Q: The target is the predicted NAD-binding component of a Kef-type K+ transport system from Pelotomaculum.

Target sequence: MALVSLKPASVAFVQTLIEERDINLNLEELSLSEKSPIVGKELRESRIREKFGVLVLAIKRGEESIINPEPVEKLMAGDLLIVCGTAENLTSLEKVAAGE

Starting antibody Fv, numbered sequentially along each chain: VH: DVQLQESGPSLVKPSQTLSLTCSVTGDSITNDYWSWIRKFPGNRLEYMGFVLMSGFAQYNPSLKSRISITRDTSKNQYYLDLNSVTTEDTATYYCANDNDGYWGQGTLVTVSA VL: DIVLTQSPATLSVTPGNSVSLSCRASQSIYDKLHWYQQKSHESPRLLIKYASELMSGIPSRFSGSGSGTDFTLSINSVETEDFGMYFCQQTDTAIDTFGGGTKLEIK

Backbone model:
Amino acid sequence: MALVSLKPASVAFVQTLIEERDINLNLEELSLSEKSPIVGKELRESRIREKFGVLVLAIKRGEESIINPEPVEKLMAGDLLIVCGTAENLTSLEKVAAGE
Amino acid sequence: DVQLQESGPSLVKPSQTLSLTCSVTGDSITNDYWSWIRKFPGNRLEYMGFVLMSGFAQYNPSLKSRISITRDTSKNQYYLDLNSVTTEDTATYYCANDNDGYWGQGTLVTVSA
Amino acid sequence: DIVLTQSPATLSVTPGNSVSLSCRASQSIYDKLHWYQQKSHESPRLLIKYASELMSGIPSRFSGSGSGTDFTLSINSVETEDFGMYFCQQTDTAIDTFGGGTKLEIK
């Protein structure tokens, strides 16, 4: 979703980074289990970006979507996180989201 | 009310492994990132690393080949192992959670022959 | 590594006067800067998180400001219980770093 509104120069820059670094980015949905250590924390407190290198683009909560969530948005059990990252980083985060 | 308590030896010989335990009461260690931080003589603080309930851990690069942080969720404890210590590892060692700013009281570990 | 430089190293003040402590980061850390107080023989106590958010139970004479690379902890009308060490901490990386500290002492 965020990439749709990027200007042409920004798209070219992102393409260059991907090609130079052989970066393979995936877009995934990750469900938050009530056992997850990040449930009940604000997005900024979850430290998903800092600890996993993963970007949270949106939160699906029931029938609603929270696009570009605020840093203080609290994560709730049952939330679906729309995330972007490498396959390795997403696999690590998936275990945390599942409470494994 | 969350409390953290460090335990372990206060004196370790050079080249040995320093092993410490953090016992947590009042909350489950499944609920945050749990870290070890040390304070050297002269008041310099160093974040050593953290562990999650899954066993996922990350370490300060300055320590990466010598450090291991593990946990036992059934005992609500987590552990520090620091290998091949030298006198430069003499410090007060704290356990802490990442987000709420709760620290243990700290335990002084001296590395001396 | 993100280096946090605290200044001054020591700050002497008469109770009742106000002071400001500086923490500067080697690169932008946005608002991910936190302030701790540590008195002799005590654990560090978190005063301010995210540059300016005062923790519950901390006296309102403490305040924080700044973003990016330059951060300030201010203490209005210093009280005798405020003497001790003050550390800044950054959390913009997986492995945190701390400043070298400022010792606040009685003049």

A: Every structure and outcome here is a computer prediction of the interface, not an experimental measurement.

Q: With H: and L: marking the binder's heavy and light chains, and target residues unprefixed, what does H:N99L + L:T93F do?

A: H:N99 in CDR-H3 rests against E45 and hydrogen-bonds to its backbone, while L:T93 in CDR-L3 grazes E50. Predicted affinity is far lower, and the model cannot place the binder reliably. Greasy side chains probably suit these acidic surroundings poorly.

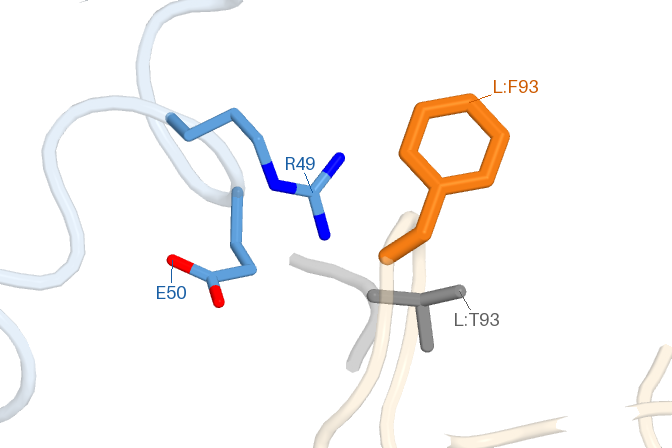
L:T93F near R49 and E50, overlaid on the earlier pose, with the old side chain gray, the new one orange and target residues blue. Only one of the repeated predictions is pictured each time, with dashes for its possible hydrogen bonds; the text counts only contacts that most of the models share.

Q: What about H:D98W + H:N99R?

A: H:D98 forms salt bridges with R47 and K51, next to H:N99 and its bond to E45. The predicted effect is strongly negative, with no trustworthy pose. Tryptophan cannot balance those positive charges, and arginine adds another nearby, though either mutation could be responsible.

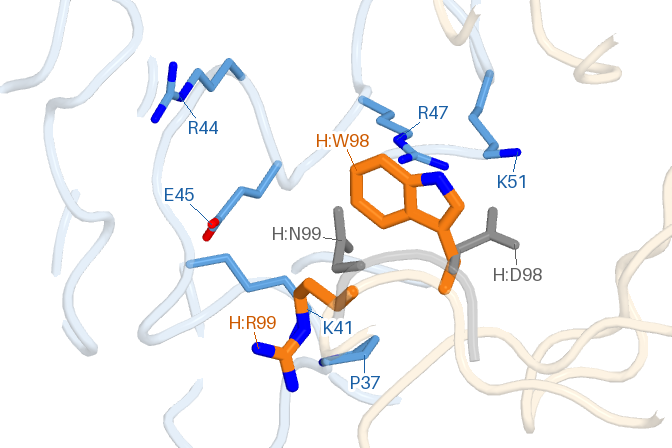
H:D98W + H:N99R overlaid on the earlier pose, near E45, R47 and K51.

Q: How does H:F56L + L:T91S fare?

A: H:F56 in CDR-H2 lies against F52, and L:T91 against R47. This candidate outperforms the start in silico and becomes the incumbent. The leucine sits against E88 and S92, and the serine's backbone hydrogen-bonds to R47. H:Y33 also bonds to R47, and H:D32 gains a salt bridge with K41. The smaller side chains may let the binder settle differently.

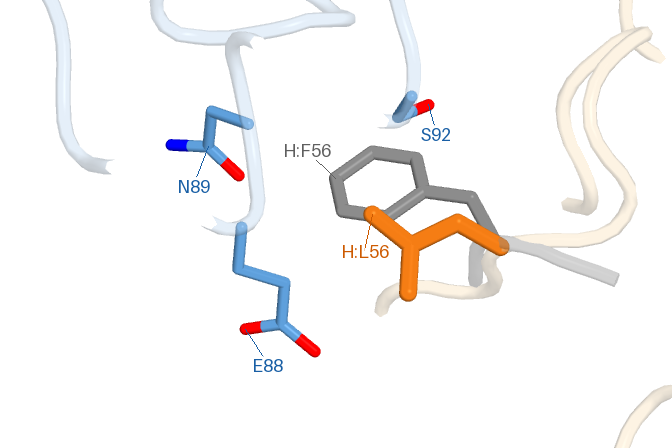
H:F56L near E88, N89 and S92, with the old binder overlaid on the new pose.

Q: Next is H:S54G + L:S91H + L:D92R.

A: H:S54 hydrogen-bonds to S92. L:S91 holds R47 through its backbone, and L:D92 pairs with R49. Predicted affinity drops sharply. Histidine keeps and extends the contact with R47, but glycine merely brushes V96, and the new arginine faces R49. Turning a salt bridge into repulsion is a likely cost, as is losing the serine hydroxyl.

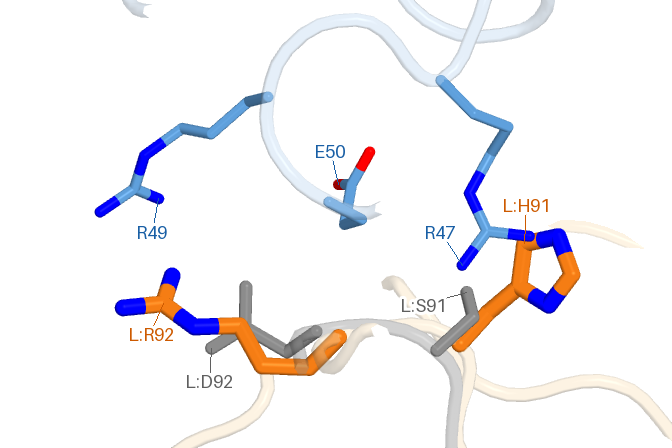
L:S91H + L:D92R beside R47, R49 and E50.

Q: And L:Y50N + L:S91M + L:A94Q?

A: L:Y50 in CDR-L2 lies along R44 and bonds to its backbone, while the backbones of L:S91 and L:A94 bond to R47 and K51. The candidate underperforms in silico. Methionine and glutamine keep those backbone bonds, but asparagine loses hold of the target, and the salt bridge from L:E53 to R44 disappears. Removing the ring that supports R44 may be the main problem.

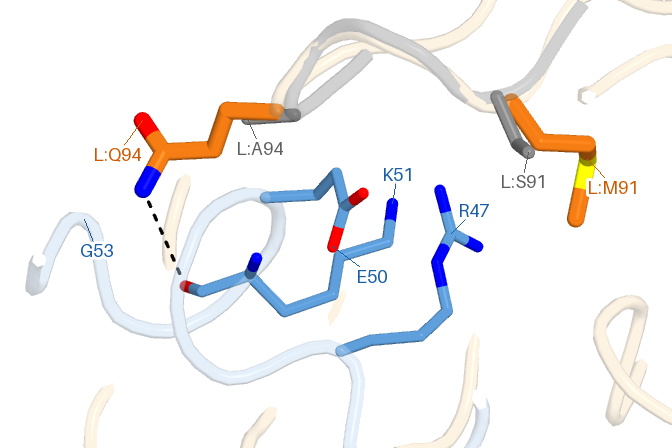
L:S91M + L:A94Q with R47, E50, K51 and G53.

Q: What happens with H:Y33L + H:S54R + H:N99G?

A: H:Y33 in CDR-H1 nestles against R47 and K51 and hydrogen-bonds to R47. H:S54 bonds to S92, and H:N99 to the E45 backbone. Predicted affinity is much lower, and no dependable pose emerges. Replacing these hydrogen-bonding side chains together probably removes too much support.

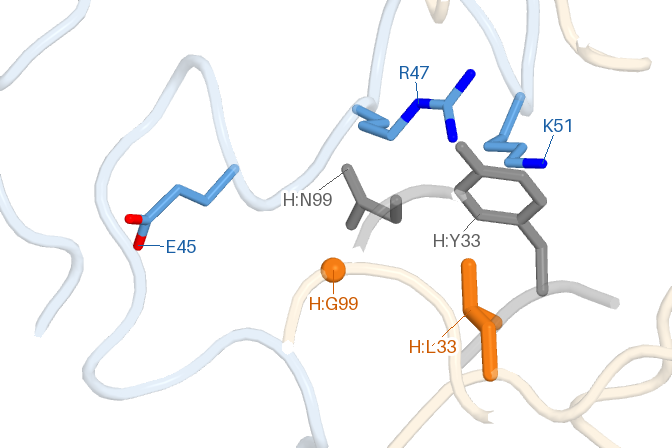
H:Y33L + H:N99G near E45, R47 and K51.

Q: How about H:L52I + H:L56I + L:Y50D?

A: H:L52 touches K51 and F52, H:L56 touches E88 and S92, and L:Y50 supports R44. The predicted effect is large and negative. H:I52 retains only F52, H:I56 skims S92 and K95, and L:D50 hardly reaches R44. Isoleucine's branching near the backbone may spoil the fit, and a short acid seems a poor substitute for the ring, even beside arginine.

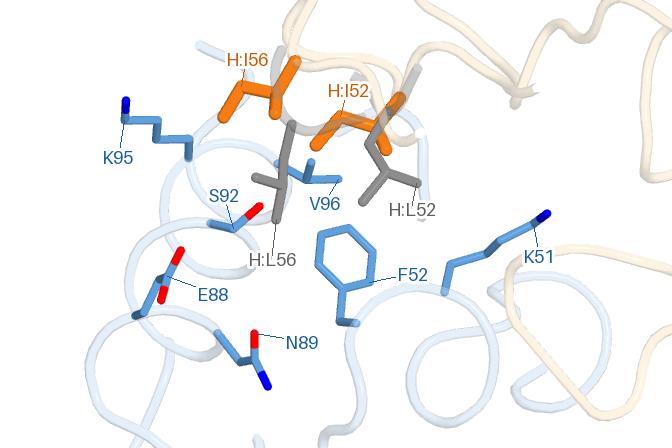
H:L52I + H:L56I with target residues including K51, F52, S92 and K95.

Q: What comes of H:G55F + H:L56F + L:S91T?

A: H:G55 has no lasting contact, and the other mutations restore the starting residues, replacing the leucine at E88 and S92 and the serine at R47. Predicted affinity is essentially unchanged, so the incumbent stays. H:F55 covers K95 and V96, H:F56 meets K51 and F52, and L:T91 holds R47. Lost contacts, including the bond from H:Y33 to R47, may offset the added packing.

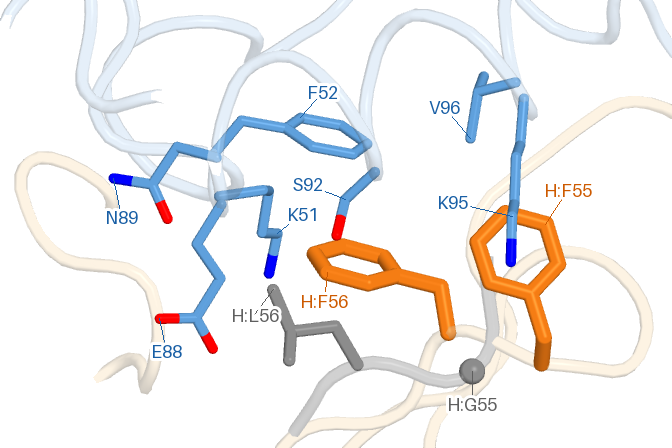
H:G55F + H:L56F with target residues including K51, F52, K95 and V96.

Q: And H:G55D + H:L56F + L:S91R?

A: Again H:G55 is free, H:L56 lies against E88 and S92, and L:S91 bonds to R47. Predicted affinity is higher, making this the new incumbent. H:F56 fits against F52 and V96. L:R91 keeps the backbone bond and lies along R47 despite their shared charge, while H:D55 sits near the similarly acidic E100. In this pose H:S54 and the framework residue H:R71 both engage E100. Better overall seating may outweigh the repulsions, but no single mutation can be credited.

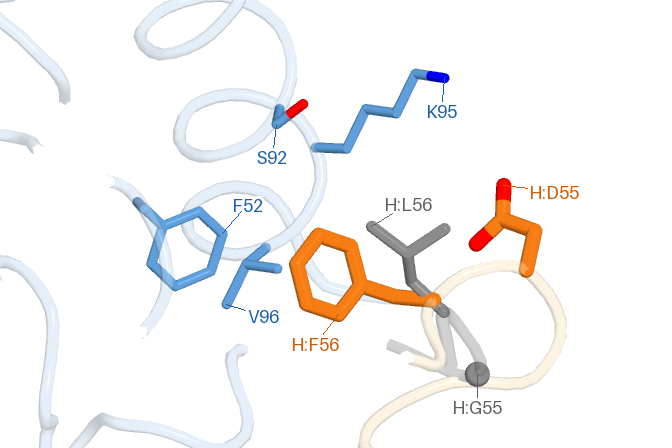
H:G55D + H:L56F near F52, S92, K95 and V96, with the old binder overlaid on the new pose.

Q: What does H:F50H + H:F56S do?

A: H:F50 presses against K51, and H:F56 against F52 and V96. This pair underperforms the incumbent in silico. Histidine still touches K51, but serine makes no lasting contact. The likely cost is losing nonpolar bulk at position 56, which both leucine and phenylalanine supply.

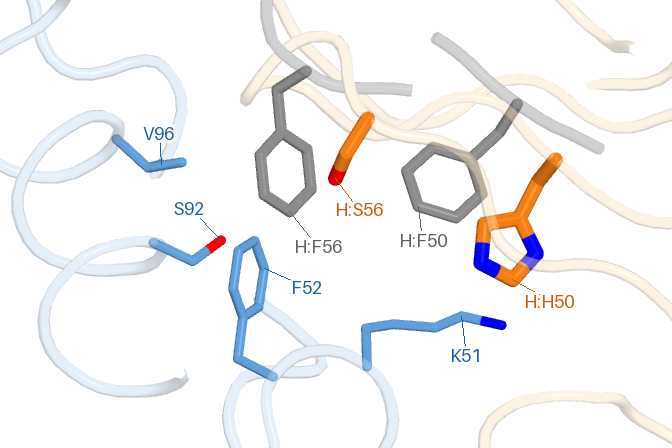
H:F50H + H:F56S with K51, F52, S92 and V96.

Q: How does H:N99H + L:Y50W compare?

A: H:N99 bonds to the E45 backbone, and L:Y50 lies against R44. The predicted effect is neutral, and neither mutation is kept. Histidine hydrogen-bonds to E45, and tryptophan still covers R44. Each appears to preserve the old residue's role.

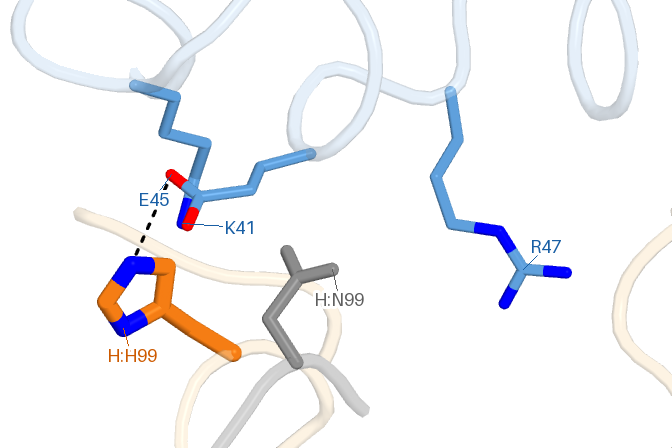
H:N99H near K41, E45 and R47.

Q: What about H:D32E + H:S54G + L:T93I?

A: H:D32 pairs with K41, H:S54 hydrogen-bonds to E100, and the L:T93 backbone bonds to R47. The candidate underperforms badly in silico. Glutamate keeps the salt bridge, but glycine lets go of E100, as does H:R71. Isoleucine loses the R47 bond and only grazes R49 and E50. Losing these polar anchors probably matters, and both candidates carrying H:S54G fare poorly, though always with other mutations.

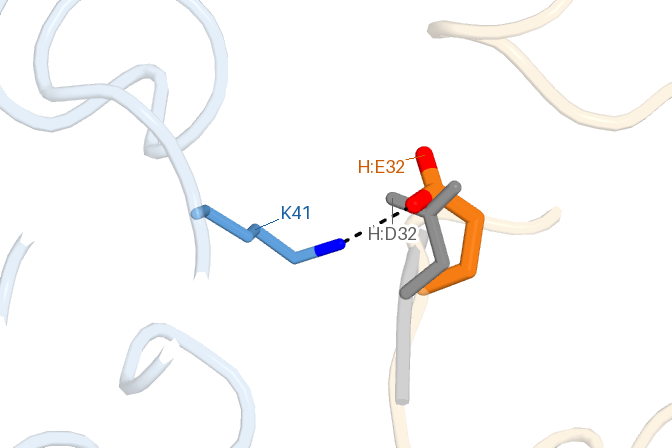
H:D32E beside K41.

Q: And H:Y33F + H:F50I + L:A94L?

A: H:Y33 bonds to the S46 backbone and touches K51. H:F50 and L:A94 also flank K51, with the alanine's backbone bonding to it and to E50. Predicted affinity is far lower. Lacking a hydroxyl, H:F33 lies against P37, I38 and V96 instead. Isoleucine and leucine still touch K51, but the E50 bond is gone. The tyrosine's hydroxyl may help position the interface, although this candidate does not isolate it.

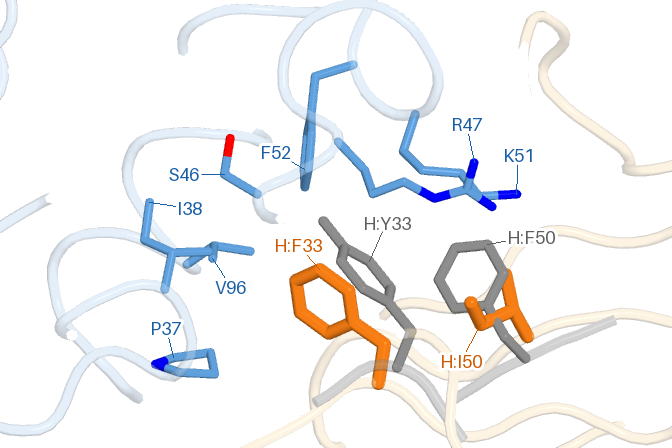
H:Y33F + H:F50I with target residues including P37, I38, S46, K51 and V96.

Q: What follows from H:M53T + L:R91T?

A: H:M53 spreads across P37, K95, V96, G99 and E100, and L:R91 lies along R47. Predicted affinity stays about level, and the incumbent is retained. H:T53 makes only faint contact, H:S54 loses E100, and L:T91 still touches R47. Relief of charge repulsion might compensate, but the contacts do not clearly explain the tie.

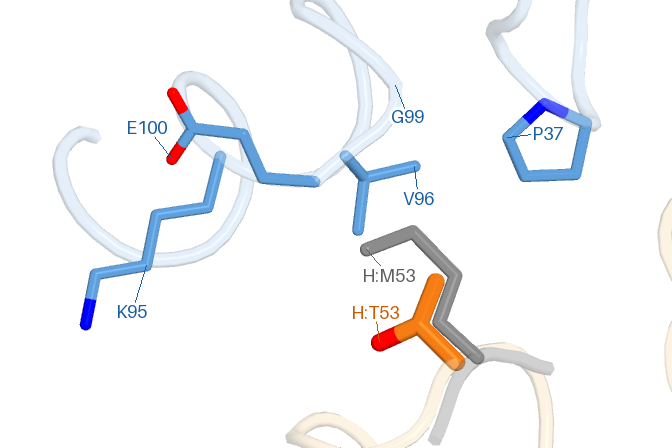
H:M53T near P37, K95, V96, G99 and E100.

Q: What about H:D98L + L:D96L?

A: H:D98 forms salt bridges with R47 and K51, and L:D96 with R47. The predicted effect is severely negative, leaving no reliable pose. Leucine resembles aspartate in shape but has no charge, so the basic patch probably loses the partners it needs.

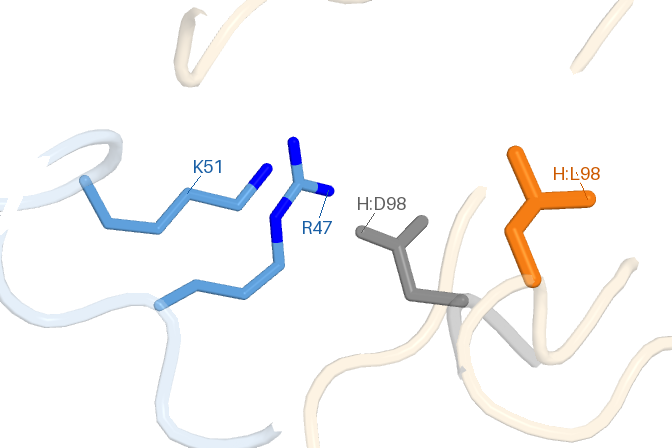
H:D98L overlaid on the earlier pose, beside R47 and K51.

Q: Which design comes out best overall?

A: It is the H:G55D + H:L56F + L:S91R candidate. Because position 56 returns to phenylalanine, it differs from the start only by H:G55D + L:T91R. Its predicted affinity is far higher than the start's, and its interface is modelled with confidence.

Final sequence: VH: DVQLQESGPSLVKPSQTLSLTCSVTGDSITNDYWSWIRKFPGNRLEYMGFVLMSDFAQYNPSLKSRISITRDTSKNQYYLDLNSVTTEDTATYYCANDNDGYWGQGTLVTVSA VL: DIVLTQSPATLSVTPGNSVSLSCRASQSIYDKLHWYQQKSHESPRLLIKYASELMSGIPSRFSGSGSGTDFTLSINSVETEDFGMYFCQQRDTAIDTFGGGTKLEIK

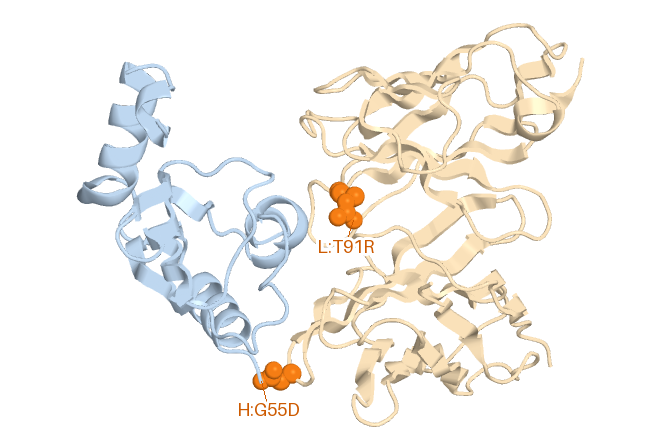
The final complex, with the target pale blue, the binder pale orange and side chains that differ from the start as orange spheres.

Q: What does this target want from a binder?

A: The predictions favor acidic partners for R47 and K51, supplied by H:D98 and L:D96, with H:D32 at K41 and L:E53 at R44. They favor tyrosine at H:33, an aromatic ring at L:50 against R44, and a hydrogen-bonding asparagine or histidine at H:99 beside E45. In CDR-H2 they favor serine at H:54 and a sizeable nonpolar residue at H:56, near F52 and V96. Positions H:53, H:55 and L:91 look more tolerant.

Since mutations always come in groups, individual assignments remain inferences. With that caution, the predictions argue against stripping the acids that face R47 and K51, putting a positive charge at L:92 opposite R49, shrinking L:Y50 or H:F56 to small polar residues, and trading hydrogen-bonding side chains for glycine or purely hydrophobic ones.